Engineer: The target is a DUF3576 domain-containing protein from Alphaproteobacteria.

Target sequence: MLGSGPRATAPDAGIGVNAFLWRASLDTLSFMPLEQIDPFGGVIITDWYANPEAPEERFKATVYVLDSRLRADALSVQLFRQARNPSTGDWTDVVVDQGTRIQVENAILTRARQMRISQLPGS

Starting nanobody sequence: EVQLVESGGGLVQAGGSLRLFCAASGFTISSYFMAWLRQAPGKRREWVAMITDDGRIAYADSVKDRFTISRDNAKNTVSLQMNSLKPEDTAIYFCAAIGADPEDPDNLFLHWGQGTQVTVSS

In silico complex, binder last:
């Protein structure tokens, strides 16, 4: 069947976002509270999350899905980390270990690839 | 065939309330993220509220604390309660389902209805 497309689609902005990366990002970061989701821009922004086992640290993530293709370079994760100053109680920015960002990116990619495989016939 | 039909729009005074409804047919909403979008005259379409298939909710900053999205998977409907309406909320409101494009599963796809007009007079 030629030319049949359900593509009476949204405005230009926000199209070109890989569905598996976008869904996998939300699932991988589901333990973090959400601040903002923008499917047109492929953007997910979390609120701050502190692991109960390390309550003097908190993390925030911004995820960008930059392409409609499932590729590592279509995913950009930005992590923010803060530590509580024990003298003042204030939160101050600290460097995020590069291994942590890579681990989050790999977790998202692995989940996205698994979701994509599970949708193929005979998989 | 897949359809989303919005209803509940109308003319309301600033400070008033409206409740929008969206009925889905041809598919079940239970596995989809559902959203409300709006488009004001001369502006690009913008997202308003989203509810995930497992019930997590996000709102645009401009409507936070005033609008409430909900879904009823048993009735296959989504609603948007709009309180404290402002003239800036004047727009066509669209219900949308967000998922993979059935003809290109790698591409995120929005399917939406024809919309319902909301007009807020000052």
């Amino acid at each position: 069947m030629l030319g049949s497309g359900p593509r009476a689609t949204a405005p230009d902005a926000g199209i070109g976002v890989n569905a598996f990366l976008w869904r996998a990002s939300l699932d991988t970061l589901s333990f973090m509270p959400l601040e903002q989701i923008d499917p047109f821009g492929g953007v997910i922004i979390t609120d701050w999350y502190a692991n109960p086992e390390a309550p003097e640290e908190r993390f925030k993530a911004t995820v960008y899905v930059l392409d409609s293709r499932l590729r590592a370079d279509a995913l950009s994760v930005q992590l923010f980390r803060q530590a509580r100053n024990p003298s003042t109680g204030d939160w101050t920015d600290v460097v995020v270990d590069q291994g942590t960002r890579i681990q989050v990116e790999n977790a998202i990619l692995t989940r996205a690839r698994q979701m994509r495989i599970s949708q193929l016939p005979g998989s | 065939e897949v359809q989303l039909v919005e209803s509940g729009g109308g003319l309301v005074q600033a400070g008033g309330s409206l409740r929008l409804f969206c009925a889905a047919s041809g598919f079940t909403i239970s596995s989809y993220f559902m959203a409300w979008l709006r488009q004001a005259p001369g502006k690009r379409r913008e997202w308003v509220a989203m509810i995930t298939d497992d019930g997590r909710i996000a709102y645009a900053d401009s409507v936070k604390d005033r609008f409430t999205i909900s879904r009823d998977n048993a009735k296959n409907t989504v609603s948007l309660q709009m309180n404290s309406l402002k003239p800036e909320d004047t727009a066509i409101y669209f219900c949308a389902a967000i998922g993979a494009d059935p003809e290109d599963p790698d591409n995120l796809f929005l399917h939406w209805g024809q919309g319902t007009q909301v007009t807020v007079s000052s």

Analyst: All structures and binding effects here, however plausible, are computed rather than measured.

Engineer: Does Asn107Asp, in CDR3, reduce the binder's affinity?

Analyst: Yes, predicted affinity decreases. Asn107 only grazes the target's Arg7, Gly16, Val17, Ala19 and Ser68. Aspartate swaps a hydrogen-bond donor for a negative charge, but the mutant has no reliable pose to show why that hurts. The starting design remains the running best.

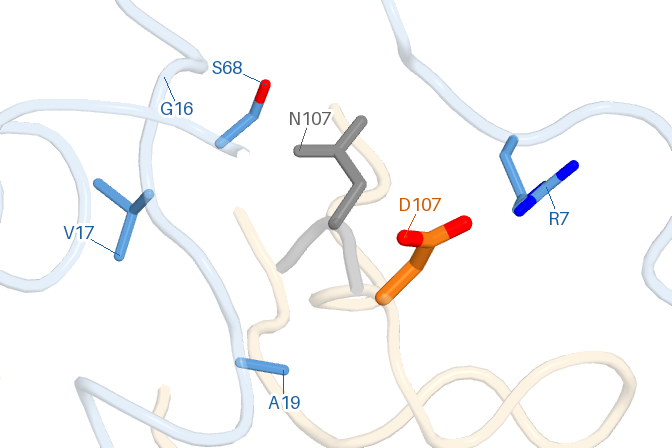
Asn107Asp, with the old side chain gray, the new one orange, and target Arg7, Gly16, Val17, Ala19 and Ser68 blue. Each close-up shows one of several predicted models, with close polar atoms joined by dashes; the text follows the consensus of the predictions, so the two can differ.

Engineer: Does Asp53Ala + Asp101Gln + Pro105Phe + Asn107Phe give stronger binding than the running best?

Analyst: No, modelled binding weakens greatly, and the set is dropped. It removes two salt bridges, from CDR2's Asp53 to target Arg23 and from CDR3's Asp101 to target Arg7. It also puts bulky rings at two CDR3 positions that had only glancing contact. The mutant cannot be placed with confidence, and no single mutation can be blamed.

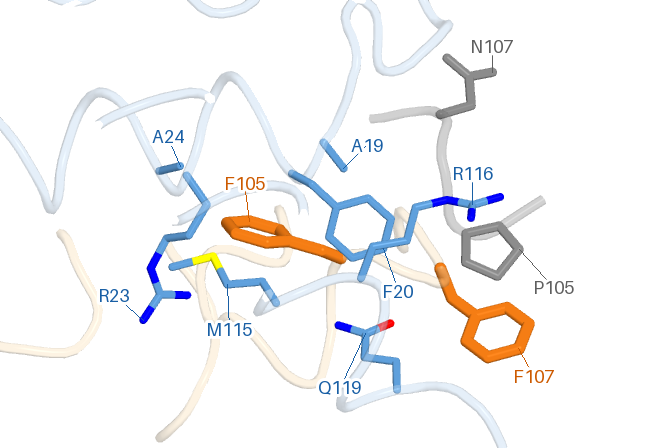
Asn107Phe and Pro105Phe overlaid on the earlier pose, near target Ala19, Phe20, Arg23 and Arg116.

Engineer: Which direction does affinity move with Asp101Gly?

Analyst: Upward, in the prediction, making this the running best. The CDR3 salt bridge to target Arg7 goes, and glycine makes no lasting contact. However, the pose shifts: binder Asn107 now hydrogen-bonds to the backbone of target Ile15, and binder Phe109 rests against target Asp12. Glycine's flexibility may let the loop settle into a better fit.

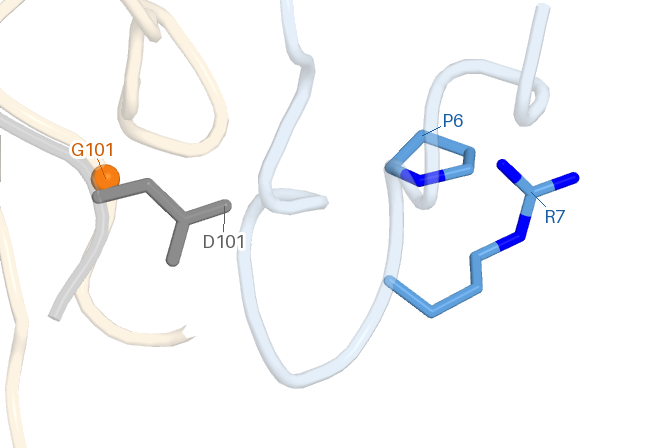
Asp101Gly beside target Pro6 and Arg7.

Engineer: Would Arg56Ile, in CDR2, make a stronger or a weaker candidate?

Analyst: Weaker, by prediction, so arginine stays. Both residues lie against target Ser30 and Leu34, but isoleucine loses the salt bridge to target Asp27 and the hydrogen bond to the target's Leu26 backbone. The pose shifts and binder Ile98 meets target Pro39, apparently too little to replace those polar contacts.

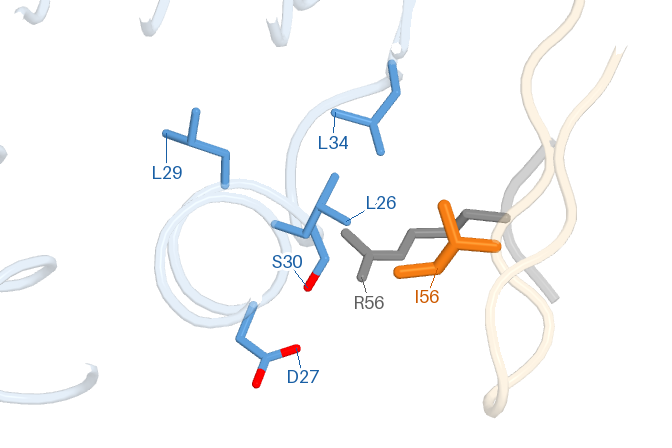
Arg56Ile with target Leu26, Asp27, Leu29, Ser30 and Leu34.

Engineer: What would you expect Phe33Leu, in CDR1, to do to binding, if anything?

Analyst: I would expect it to strengthen binding, and it is carried forward. Phenylalanine lies against target Trp22, Arg23 and Leu26, whereas leucine contacts target Ile37. The smaller side chain is still hydrophobic and may fit that strand better than the ring fits the helix.

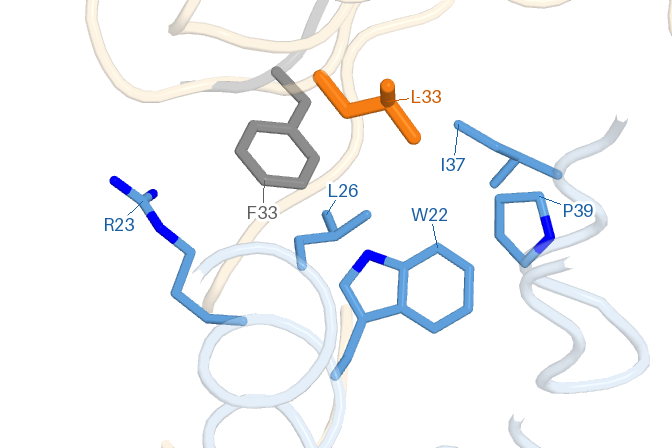
Phe33Leu among target Trp22, Arg23, Leu26, Ile37 and Pro39.

Engineer: Does Ala100Glu, in CDR3, reduce affinity?

Analyst: No, computed affinity increases, and the mutation is kept. Alanine skims target Ala19, while the longer glutamate just reaches target Gln119, a possible polar partner. Elsewhere, the backbone of binder Trp112 gains a hydrogen bond to target Asp12. With so little direct contact, the benefit may be partly indirect.

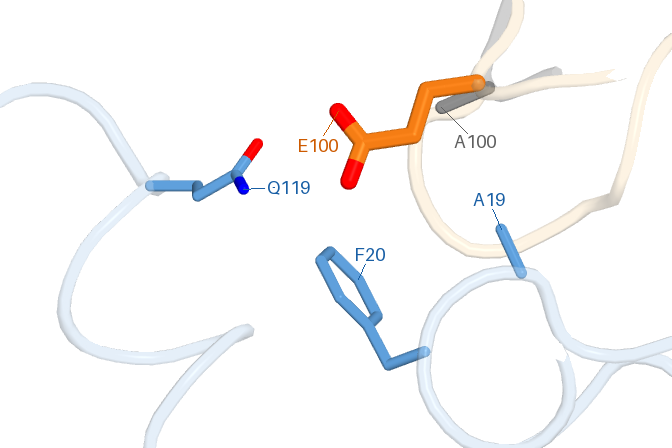
Ala100Glu near target Ala19, Phe20 and Gln119.

Engineer: Does Met50Phe, in CDR2, bring stronger binding than the running best?

Analyst: No, predicted binding weakens, so methionine stays. Either side chain contacts target Ile37 and Pro39, but with phenylalanine, binder Leu33 loses its contact with the former and binder Ile98 with the latter. The rigid ring probably crowds a patch that flexible methionine can share.

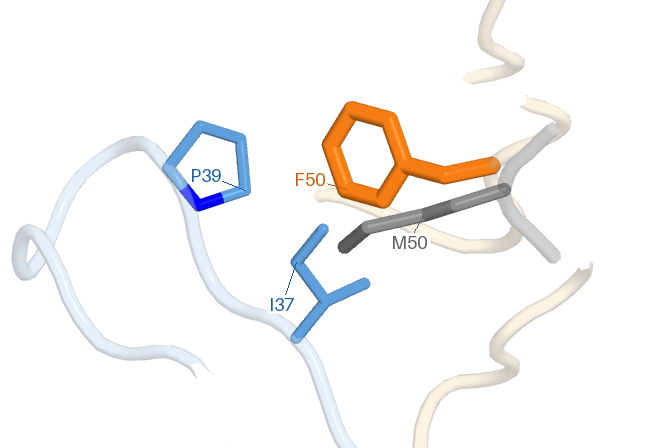
Met50Phe against target Ile37 and Pro39.

Engineer: Which way does affinity move with Asp106Ser, in CDR3?

Analyst: Downward, as modelled, and aspartate is retained. Serine preserves the backbone's hydrogen bonds to target Asn18 and Ala19 and the contact with target Phe20, but loses both packing and a salt bridge with target Arg116. Binder Arg56 and Asn107 also lose their holds on target Leu29 and Ser68, respectively. The negative charge seems to supply something the backbone bonds cannot.

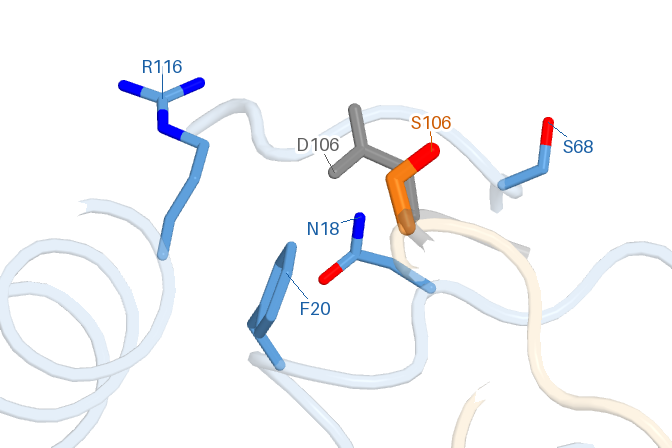
Asp106Ser with target Asn18, Phe20, Ser68 and Arg116.

Engineer: Would the Asn107Arg mutant be a stronger or a weaker candidate?

Analyst: Neither; it is predicted to be about equivalent, so the running best is unchanged. Asparagine by now hydrogen-bonds to the target backbone at Ile15, Gly16 and Val17. Arginine keeps only the Ile15 bond, but adds packing there and still touches target Gly14 and Ser68. The backbone of binder Ser31 also gains a bond to target Arg23, so gains and losses may cancel.

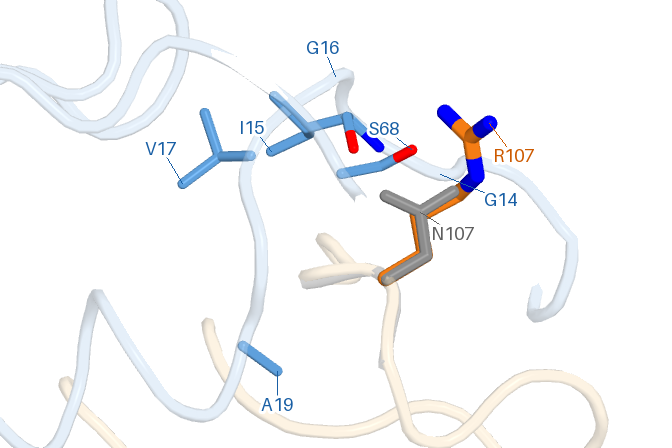
Asn107Arg beside target Gly14, Ile15, Gly16, Val17 and Ser68.

Engineer: What would you expect from Ile57Thr + Asn107Arg + Phe109Tyr + Leu110Val?

Analyst: Stronger predicted binding, and all four are carried forward. In CDR2, position 57 only brushes target Leu34 either way. In CDR3, Arg107 makes the same trade as before and also hydrogen-bonds to target Ser68. Tyr109 stays against target Ala13 and Gly14 but leaves Asp12. Val110 keeps the backbone bond to target Ala13 and the contact with target Phe40, and adds target Ile15. Binder Arg56 also gains a bond to the target's Met32 backbone. Asn107Arg alone is neutral, and the gain cannot be assigned to any one mutation.

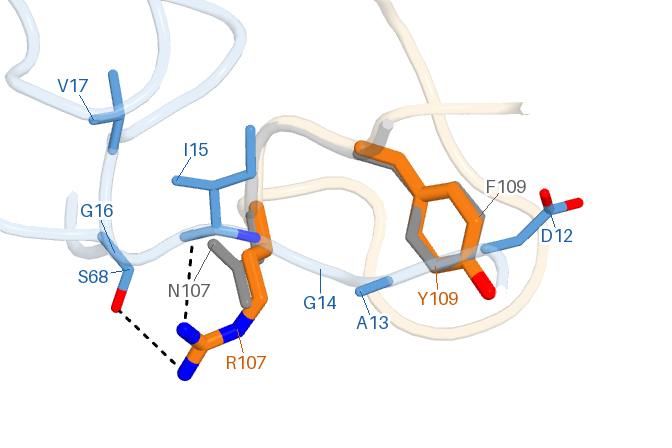
Asn107Arg and Phe109Tyr with target Asp12 through Val17 and Ser68.

Engineer: Does Ala58Lys, in CDR2, reduce affinity?

Analyst: Yes, predicted affinity falls sharply, so alanine stays. Alanine hardly reaches target Glu35, while lysine bonds to the target backbone at Ser30 and Met32 and lies against Leu34. But the pose shifts. Binder Leu33 leaves target Ile37, and binder Arg56 loses its bond to target Leu26 and approaches the like-charged target Arg23. These costs seem to outweigh the new contacts and the relief of a repulsion between binder Asp53 and target Asp27.

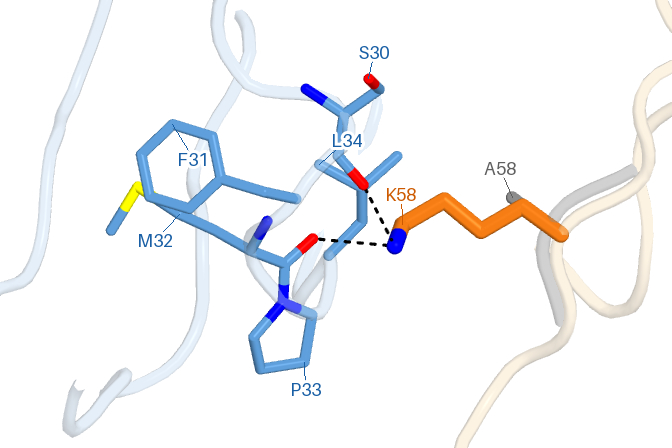
Ala58Lys, with the old binder overlaid on the new pose, beside target Ser30 through Leu34.

Engineer: Does Leu108Pro, in CDR3, give stronger binding than the running best?

Analyst: No, modelled binding is far weaker, with no dependable pose, and the mutation is discarded. Leu108 pairs its backbone with those of target Ile15 and Val17, while its side chain nestles against target Val17, Ala19 and Trp22. Proline lacks the backbone NH and constrains the chain, so it probably breaks that pairing.

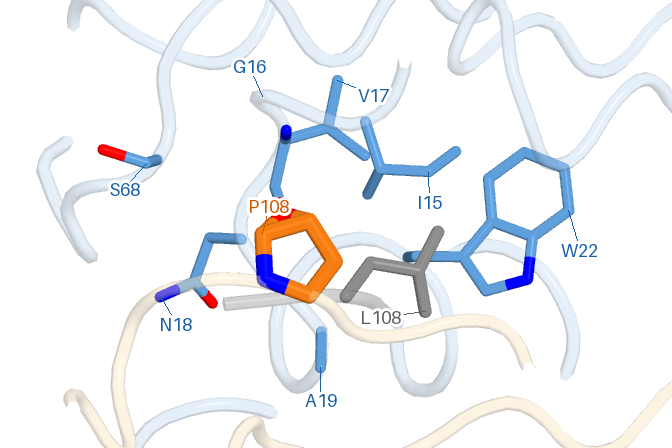
Leu108Pro with target Ile15 through Ala19, Trp22 and Ser68.

Engineer: Which direction does affinity move with Leu108Ile?

Analyst: Downward in the prediction, though less than with proline, so leucine stays. Isoleucine keeps leucine's contacts and adds packing against target Ile15 and Pro39. However, binder Asp106 loses its packing with target Arg116, and binder Arg107 loses its packing with target Ile15 and its bond to target Ser68. Branching next to the backbone may disturb these neighbours.

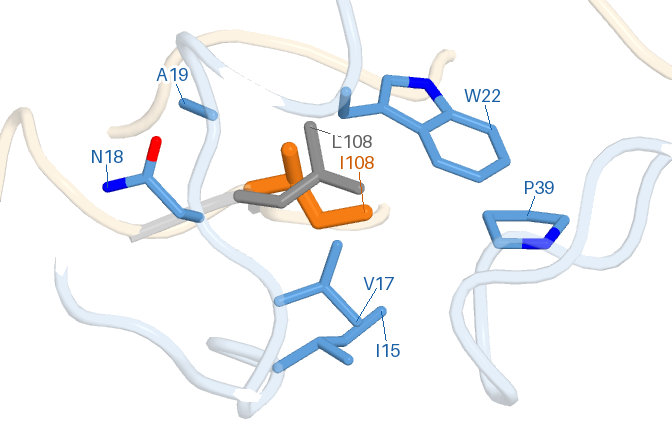
Leu108Ile among target Ile15, Val17, Ala19, Trp22 and Pro39.

Engineer: Would Ser31Glu, in CDR1, make a stronger or a weaker candidate?

Analyst: Neither; computed binding is about the same, and serine stays. Serine only grazes target Arg23. Glutamate hydrogen-bonds to it through the binder's backbone but forms no salt bridge, which may be why the added charge brings no benefit.

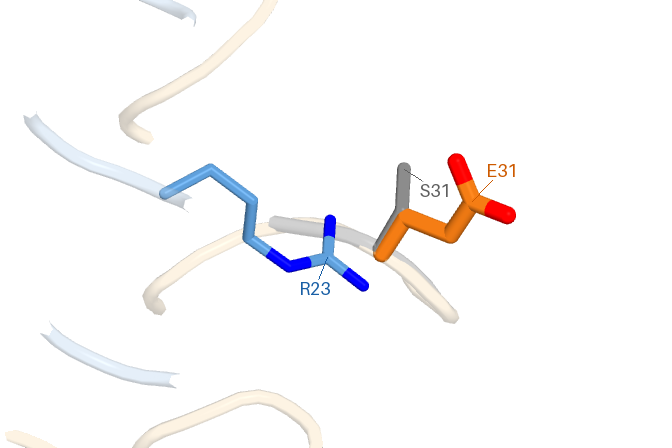
Ser31Glu beside target Arg23.

Engineer: What would you expect Leu33Lys to do to binding?

Analyst: I would expect it to weaken binding greatly, and leucine is retained. The mutant has no trustworthy pose to inspect. Leucine sits against the hydrophobic target Ile37, so the cost of burying a charge there is a plausible cause.

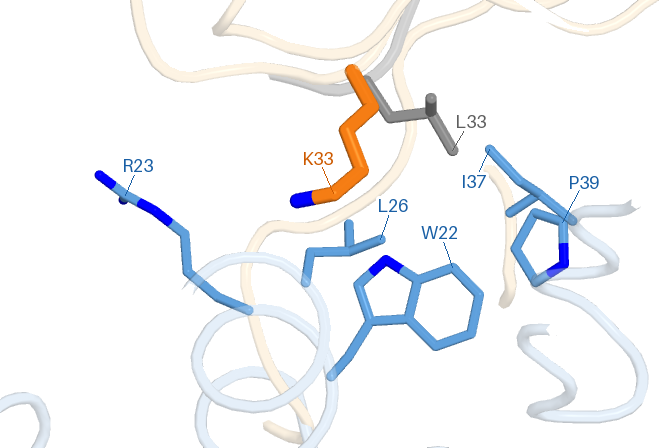
Leu33Lys overlaid on the earlier pose, with target Trp22, Arg23, Leu26, Ile37 and Pro39.

Engineer: Which design is best overall?

Analyst: The one carrying Phe33Leu + Ile57Thr + Ala100Glu + Asp101Gly + Asn107Arg + Phe109Tyr + Leu110Val. It is predicted to bind far better than the start, with a confidently modelled interface.

Final sequence: EVQLVESGGGLVQAGGSLRLFCAASGFTISSYLMAWLRQAPGKRREWVAMITDDGRTAYADSVKDRFTISRDNAKNTVSLQMNSLKPEDTAIYFCAAIGEGPEDPDRLYVHWGQGTQVTVSS

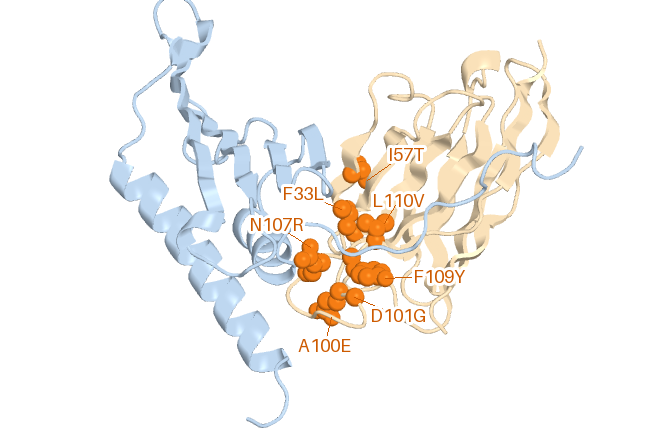
The final complex, with the target pale blue, the binder pale orange and side chains that differ from the start as orange spheres.

Engineer: What does this target want from a binder?

Analyst: The predictions favor a CDR3 whose residues 106, 108 and 110 pair with the target backbone between Ala13 and Ala19. That stretch does best with aspartate at 106 facing target Arg116, a hydrogen-bond donor such as asparagine or arginine at 107, and leucine at 108 against target Val17, Ala19 and Trp22. Earlier in the loop, glutamate is favored at 100, where it ends up bonded to target Gln119, and glycine at 101.

The target's Ile37, Pro39 and Phe40 suit hydrophobic partners, here binder Leu33, Trp47, Met50, Ile98, Val110 and Trp112. Binder Arg56 supplies hydrogen bonds to the target backbone at Leu26, Leu29 and Met32.

On the binder, the predictions disfavor lysine at 33 or 58, phenylalanine at 50, isoleucine at 56, serine at 106, aspartate at 107, and proline or isoleucine at 108. They suggest that extra contacts at one position are worth little if they dislodge others.